# A nanobody against a DUF6916 family protein

A valine on one of the target's strands lay where the nanobody's CDR1 and CDR3 met, with a proline and a glycine as its neighbours. The target was a DUF6916 family protein from Paenibacillus barengoltzii, possibly a single domain of it.

Target sequence: MSKQWGYTTAREWIGDSVLVHPEGEEALSLRLVKVIDKGAAGPYEQFSLLFSGAVDRFLRQGLYRVEHPSVGSALWMLVPVGQDEDGYVYEAAFSISKTAESSKREEKRV

Starting nanobody (VHH): QVQLVESGGGVVQPGRSLRLSCAASGSVSSIFTMGWYRQAPGKQRELVASITINIGPTNYADSVKGRFTISRDNSKNTMYLQMNSLKPEDTAVYYCYAIKNVHPKDYSDDDYLYWGQGTQVTVSS

Modelled complex:
Amino acid sequence: MSKQWGYTTAREWIGDSVLVHPEGEEALSLRLVKVIDKGAAGPYEQFSLLFSGAVDRFLRQGLYRVEHPSVGSALWMLVPVGQDEDGYVYEAAFSISKTAESSKREEKRV
Amino acid sequence: QVQLVESGGGVVQPGRSLRLSCAASGSVSSIFTMGWYRQAPGKQRELVASITINIGPTNYADSVKGRFTISRDNSKNTMYLQMNSLKPEDTAVYYCYAIKNVHPKDYSDDDYLYWGQGTQVTVSS
């Protein structure tokens, strides 16, 4: 069951991991390494989560089911945006209502 | 910073081909991904194709698979989109984009997503 969260709450998760379930593949743990404030778009706050993955598994851009205790189960667009010595780096971008009238999360569309 | 210059757009009849080019300049050694988005009037911008520099994986929208081919010239930091068997539904402004390699440990608040100004592709009978 999805839980309501936003930019401020996500910053508390830095260092935690989400579990990603690619279809037909083993689950992959992505560790949250940064939360990026993207400002506001009208009534919506916009922000991105950066995740560090694995050195030996690459996820192509796509929509994936993810799980985390604070999020529940959700469908996120993950975009590979880099690589470092700890693995590939992915971005998930969000646009959510500032008034909390909506718990809907918007996937990145890059 | 990274600068992107597109070329190759135009008006063609259905079934014909076009080749788009995107030349990157500036801090090009830091580019992780290049690719193309397109936006038709009244629609959201959509991914067409991308290529991950140095690793090589490509990604295509289902609507263009088998017809479009993304490639790059290793020596010029130039990316190409070969568009064959063009259909009227391919009509859109095509935007080159680049993603600068993101290093979370060295992250700055500089933007890492760069866009060209777009090139019009019109497919009409």

Every structure and outcome here came from computation, with no binding measured. Residues are numbered sequentially along each chain, without an antibody numbering scheme.

That valine, target V81, touched the binder's F32, I99 and V102. Binder CDR2 reached target F58, R60 and Y88. In CDR3, P104 lay on target V33 and V89, K105 formed salt bridges with target E85 and D86, and Y107 covered target K34, I36 and L50. Each trial changed the binder and was compared with the running best, initially this design.

## Trial 1: N59→Q

N59→Q came out far ahead in the prediction. The CDR2 asparagine had hydrogen-bonded to target R60. Glutamine packed against both R60 and Q61 and hydrogen-bonded to the Q61 backbone. Its extra methylene probably let the same amide reach further along this target loop. The variant became the running best.

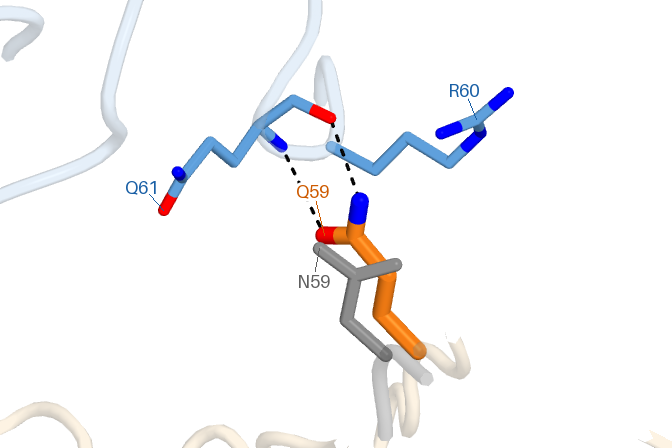
N59→Q beside target R60 and Q61, with the old side chain in gray, the new one in orange and target residues in blue. Only one of the repeated predictions is pictured each time, with dashes for its possible hydrogen bonds; some don't hold up in repeat predictions, and the text doesn't count them.

## Trial 2: Y107→W

Y107→W was predicted to be severely damaging and was dropped. The CDR3 tyrosine had rested on target K34, I36 and L50, a surface of aliphatic carbon well suited to a flat ring. With tryptophan, no reliable complex emerged. The larger indole may not have fitted, or the tyrosine hydroxyl may have mattered.

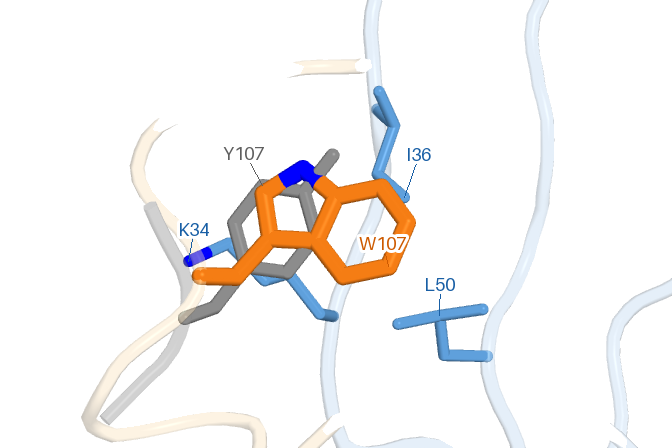
Y107→W with target K34, I36 and L50.

## Trial 3: H103→R

H103→R made the nanobody more likely to bind, by the model, and was carried forward. Histidine at this CDR3 position had only grazed target Q83 and D84. Arginine lay against D84 and formed a salt bridge with E85. A long cationic side chain suits such an acidic stretch, although the bridge need not have caused the gain.

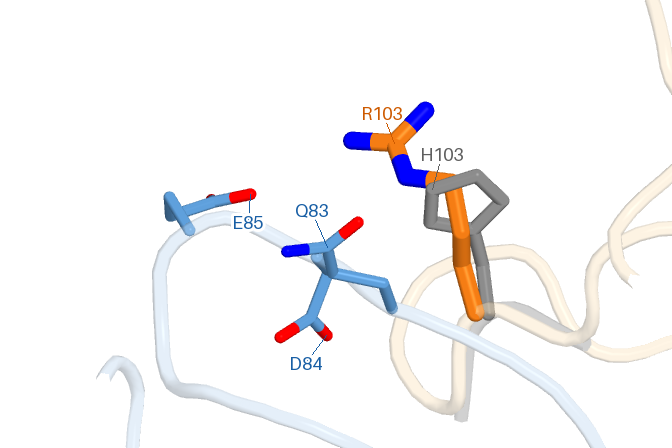
H103→R near target Q83, D84 and E85.

## Trial 4: F32→Q/N54→R

F32→Q/N54→R fell far behind in the prediction and was discarded. F32 in CDR1 had covered target P80, V81 and G82, whereas N54 in CDR2 had no lasting contact. The variant could not be placed with confidence. Replacing a ring with an amide on that nonpolar stretch was a plausible cause, but the new arginine may also have contributed.

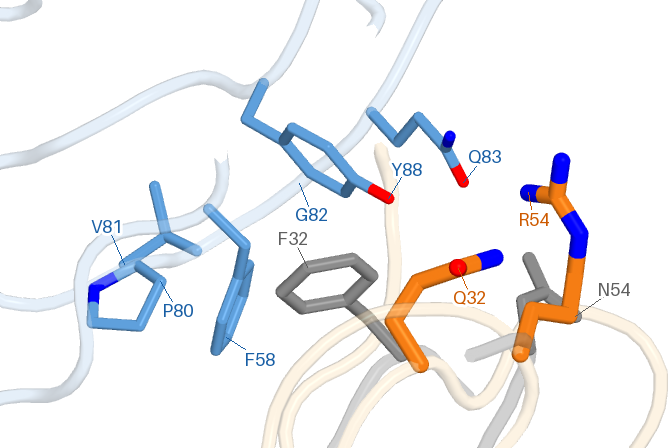
F32→Q/N54→R laid onto the earlier design's pose, with target F58, P80, V81, G82, Q83 and Y88.

## Trial 5: N101→Q

With N101→Q, the nanobody was much less likely to bind, by the model. The CDR3 asparagine had packed on target G82 and hydrogen-bonded to the Q83 backbone. Glutamine kept the bond but lost the packing, and binder R103 let go of target D84 and E85. The longer side chain may have shifted a loop that sat close to the target's main chain. N101 was retained.

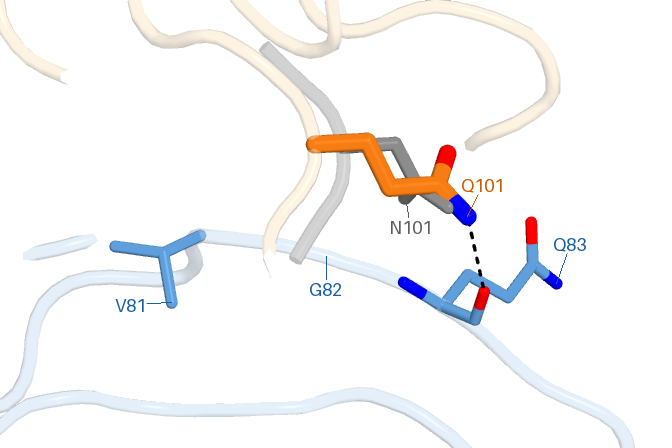
N101→Q against target V81, G82 and Q83.

## Trial 6: P57→V/N101→F

The prediction for P57→V/N101→F was heavily damaging, and neither change was kept. P57 in CDR2 had packed on target F58, and no convincing pose remained to show whether valine could do likewise. Phenylalanine at binder position 101 had no amide to offer the backbone of target Q83, a possible cause that this pair could not isolate.

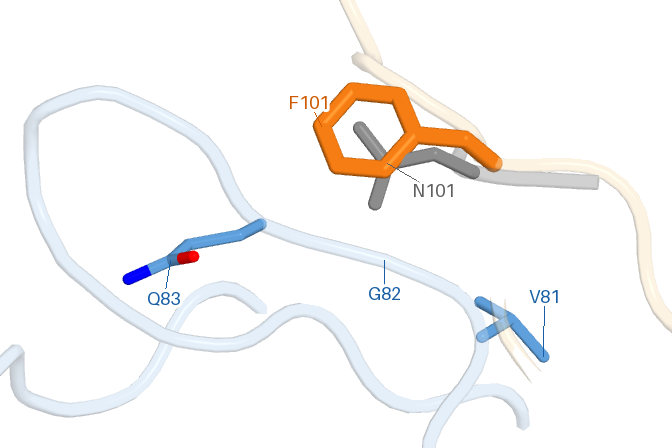
N101→F with target V81, G82 and Q83.

## Trial 7: V102→D

V102→D came out far behind in the prediction. The CDR3 valine had both packed on target V81 and made a main-chain hydrogen bond with it. Aspartate left the model without a dependable complex, probably because it put a charge, costly to strip of water, against a hydrophobic side chain. Valine stayed.

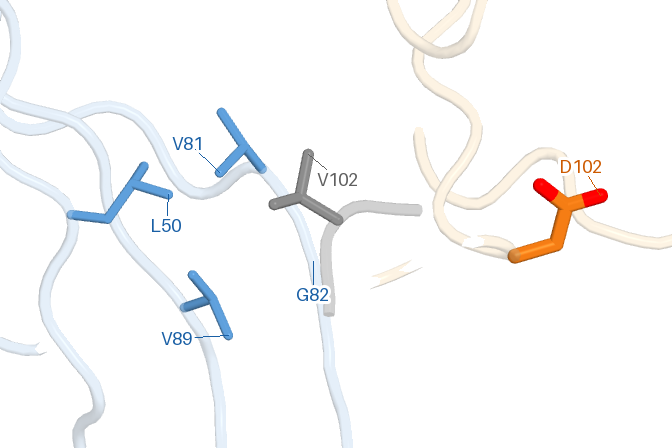
V102→D laid onto the earlier design's pose, with target L50, V81, G82 and V89.

## Trial 8: R103→N

R103→N was predicted to be tolerated, about level with the running best, which kept its arginine. Asparagine gave up the salt bridge to target E85 and only brushed D84. The bridge therefore seemed dispensable, and the contacts did not fully explain arginine's earlier advantage over histidine.

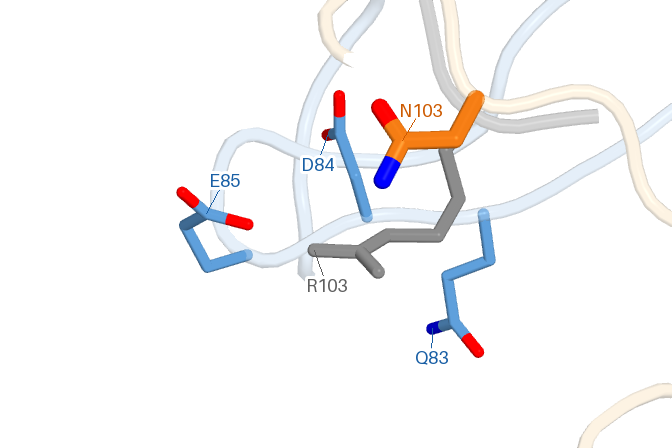
R103→N near target Q83, D84 and E85.

## Trial 9: N101→Q/R103→F

N101→Q/R103→F was less likely to bind, by the model, and was set aside. This time binder Q101 preserved both the packing on target G82 and the bond to the Q83 backbone. Binder F103 scarcely reached target Q83 and lacked arginine's contacts with D84 and E85. The setback was smaller than with N101→Q alone, perhaps because the glutamine sat better in this version of the loop.

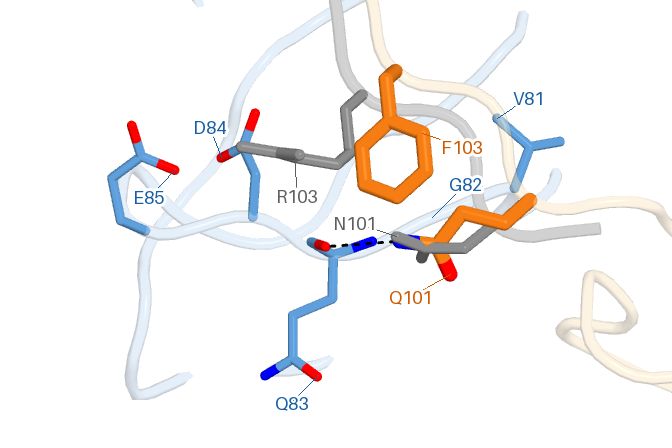
N101→Q/R103→F along target V81, G82, Q83, D84 and E85.

## Trial 10: F32→I

F32→I was predicted to be very damaging and went no further. Phenylalanine had spanned target P80, V81 and G82, while isoleucine yielded no trustworthy pose. Hydrophobicity alone was apparently not enough. A flat ring can lie across a proline and the exposed backbone of a glycine in a way that a branched chain cannot easily copy.

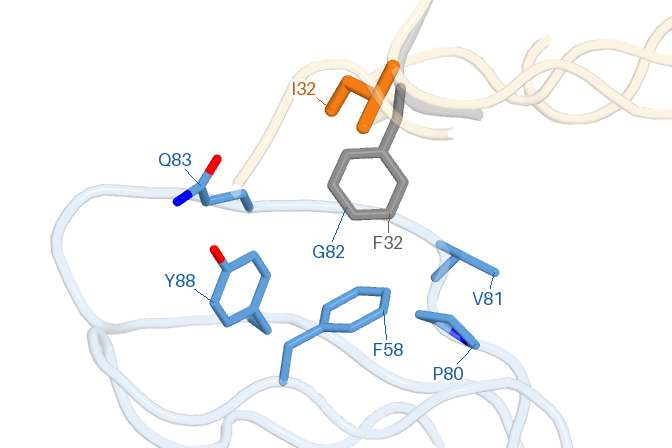
F32→I laid onto the earlier design's pose, with target F58, P80, V81, G82, Q83 and Y88.

## Trial 11: F32→N/Y107→Q

F32→N/Y107→Q left the nanobody far less likely to bind, by the model, and was rejected. Amides replaced both the ring on target P80, V81 and G82 and the ring on target K34, I36 and L50, and the docking became uncertain. Lost nonpolar packing was a reasonable explanation, though the share of each change was unknown.

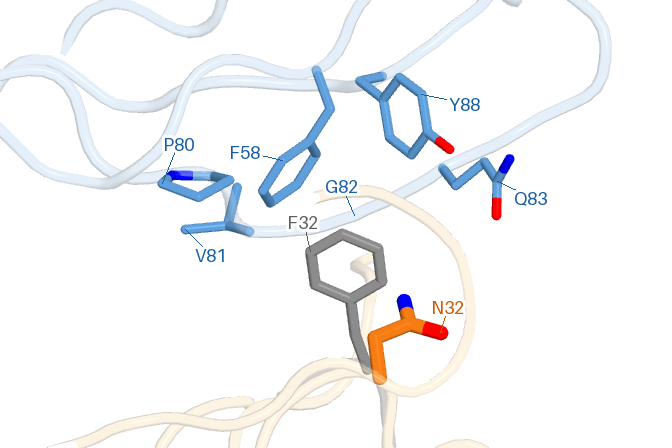
F32→N laid onto the earlier design's pose, with target F58, P80, V81, G82, Q83 and Y88.

## Trial 12: F32→G/N101→D

In the prediction, F32→G/N101→D trailed by a wide margin, so the running best stood. Glycine left no side chain to cover target P80, V81 and G82. Aspartate matched asparagine in size but lacked its hydrogen-bond donor and brought negative charge near target D84. Either change could have explained why no clear binding arrangement was found.

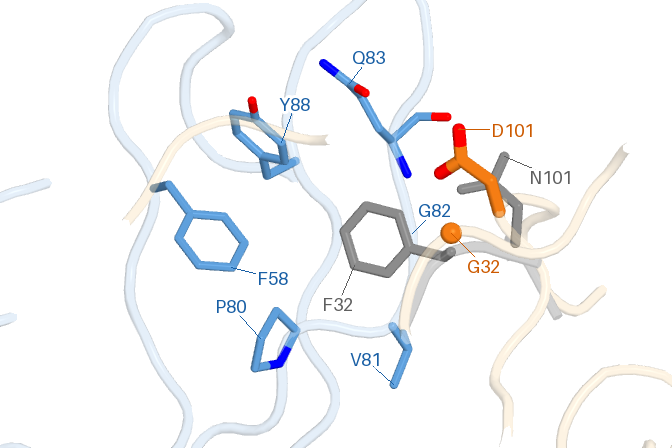
F32→G/N101→D laid onto the earlier design's pose, with target F58, P80, V81, G82, Q83 and Y88.

## Trial 13: N101→W

N101→W was predicted to be strongly damaging and was not adopted. Where asparagine had fitted against target G82 and bonded to the Q83 backbone, tryptophan gave no credible complex. Indole can donate a hydrogen bond, but it was probably too bulky for so close an approach.

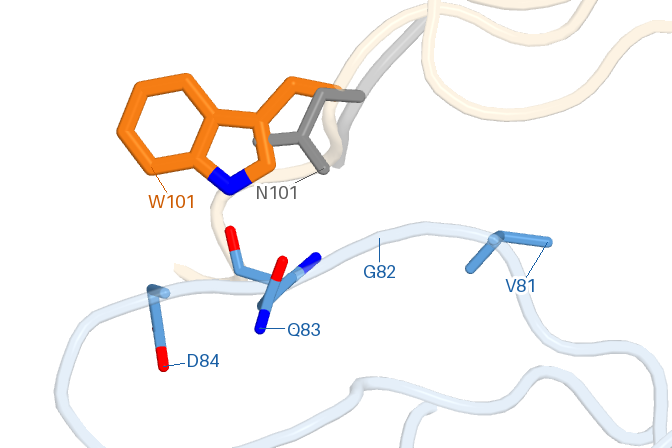
N101→W laid onto the earlier design's pose, with target V81, G82, Q83 and D84.

## Trial 14: N101→Y

N101→Y came out a long way behind in the prediction, and asparagine remained. No firm pose replaced the old contacts with target G82 and Q83. Tyrosine carries its polar group at the far end of a rigid ring, so this result also suggested a need for a short polar side chain.

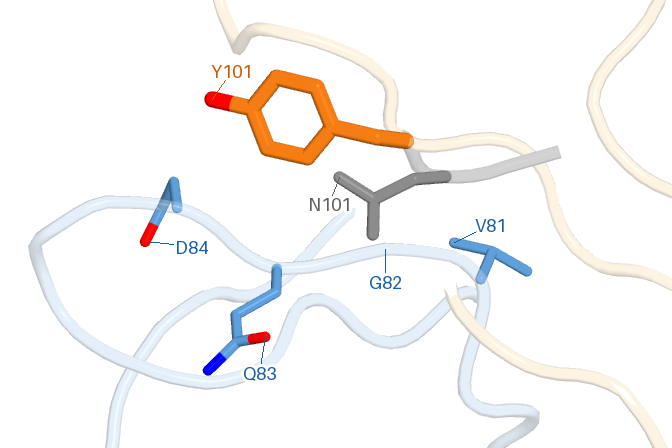
N101→Y with target V81, G82, Q83 and D84.

## Trial 15: P57→I/I99→R

P57→I/I99→R was predicted to be advantageous and became the running best. In CDR2, isoleucine kept proline's contact with target F58 and added packing on R60. In CDR3, arginine packed on target V81 as isoleucine had, presumably through its aliphatic stem. The gain came although binder Y37 lost its contact with target V110 and binder Y112 its hydrogen bond to target E91. Broader CDR2 packing may have helped, but neither change was tested alone.

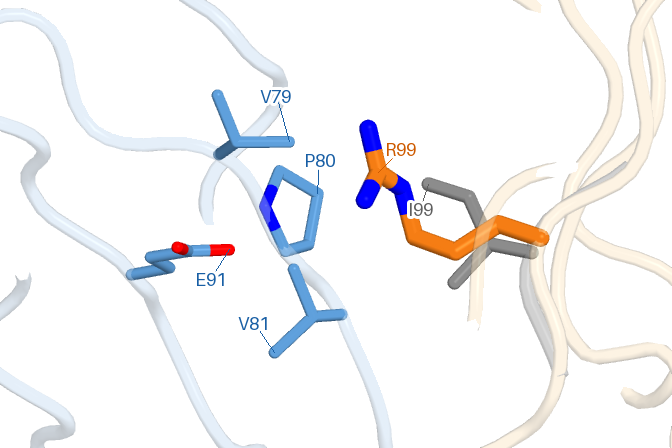
I99→R among target V79, P80, V81 and E91.

## Trial 16: R99→Y/R103→I

R99→Y/R103→I came out behind in the prediction and was not kept. Tyrosine extended the contact with target V81 to V79 and R109, hydrogen-bonding to the latter. Isoleucine packed on target D84, which R103 by then only skimmed, and binder Y112 regained its bond to target E91. These richer contacts did not explain the decline. Removing two positive charges near acidic target residues was one possible cause.

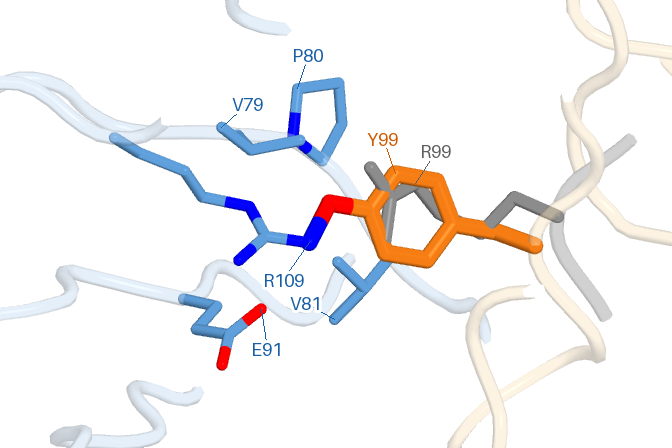
R99→Y among target V79, P80, V81, E91 and R109.

## Trial 17: R99→K/Y107→D

By the model, R99→K/Y107→D was much less likely to bind, and both changes were abandoned. Lysine preserved the packing on target V81. Aspartate, short and charged, held none of tyrosine's contacts with target K34, I36 and L50, and binder F32 lost a contact with target Y88. The uncovered patch made Y107→D the likelier cause, though it was not isolated.

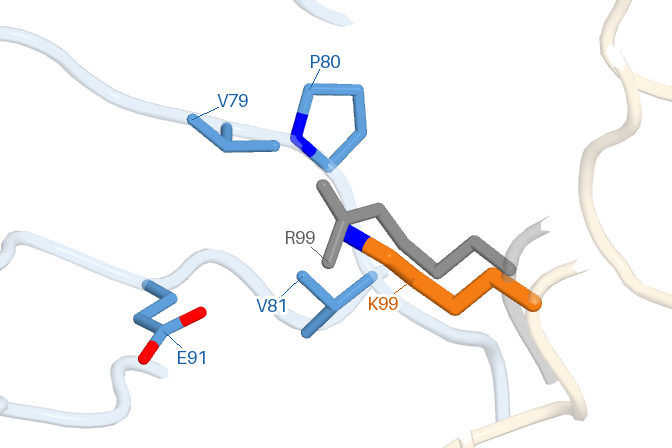
R99→K with target V79, P80, V81 and E91.

## Trial 18: I55→L/V102→I

I55→L/V102→I was tolerated in the prediction, with no clear gain, so the running best was unchanged. Leucine in CDR2 still packed on target F58 and Y88, and isoleucine kept both the packing and the main-chain bond with target V81. Similar aliphatic side chains seemed to serve at both positions. Elsewhere, binder F32 left target Y88, binder N54 lost a hydrogen bond to target Q83, and binder Y107 left target L50, with no evident net cost.

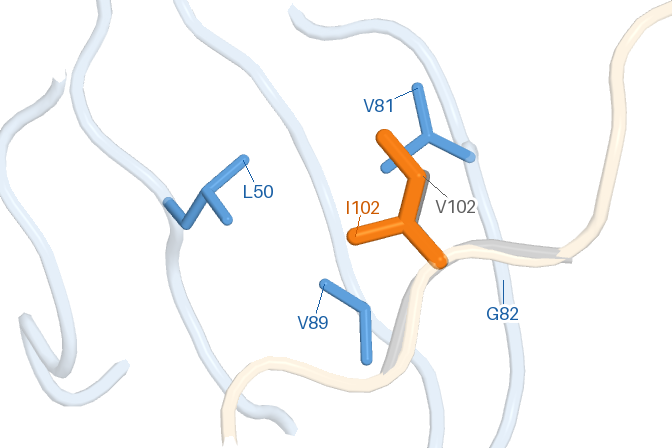
V102→I with target L50, V81, G82 and V89.

## Trial 19: V102→P

V102→P was predicted to be highly damaging and was discarded. The main-chain bond to target V81 disappeared, and proline made only glancing contact with V81 and G82. Binder P104 also came off target V33 and V89, and binder K105 lost its salt bridge to target E85. Proline has no backbone NH and restricts the chain's shape, which probably displaced this part of CDR3.

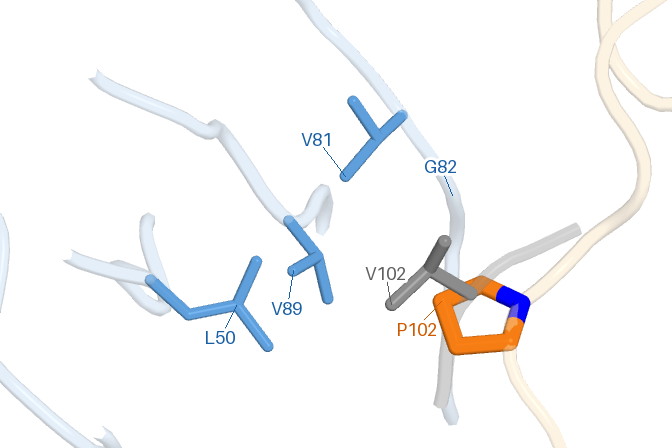
V102→P with target L50, V81, G82 and V89.

## What the target wants from a binder

The best design overall came from trial 15 and carried P57→I/N59→Q/I99→R/H103→R. It came out far ahead of the start in the prediction, with a confidently modelled interface.

Final nanobody: QVQLVESGGGVVQPGRSLRLSCAASGSVSSIFTMGWYRQAPGKQRELVASITINIGITQYADSVKGRFTISRDNSKNTMYLQMNSLKPEDTAVYYCYARKNVRPKDYSDDDYLYWGQGTQVTVSS

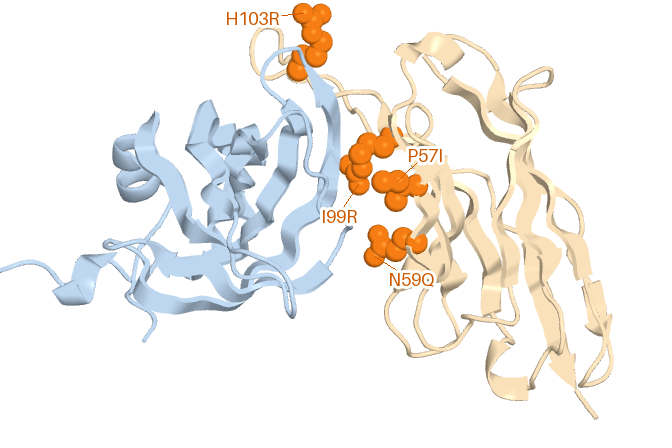
The final complex, with the target in pale blue, the binder in pale orange and the side chains that differ from the start as orange spheres.

The predictions favored a close fit to the target strand from P80 to Q83. This meant a phenylalanine ring at binder position 32, a short amide at 101 bonding to the target backbone, and valine or isoleucine at 102 with its main chain free to pair with target V81. They also favored tyrosine at binder position 107, over target K34, I36 and L50. Binder P104 and K105 supplied nonpolar packing and salt bridges, but were never varied.

Around target F58, R60, Q61 and Y88, the model preferred glutamine at binder position 59, the largest single gain, and accepted isoleucine or leucine at 55. Isoleucine at binder position 57 and arginine at 99 were favored as a pair. Arginine and asparagine served about equally at binder position 103, so a salt bridge there appeared optional.

On the binder, the predictions argued against giving up the ring at 32, lengthening or enlarging the side chain at 101, placing aspartate or proline at 102, and exchanging Y107 for tryptophan or, on less direct evidence, a small polar residue.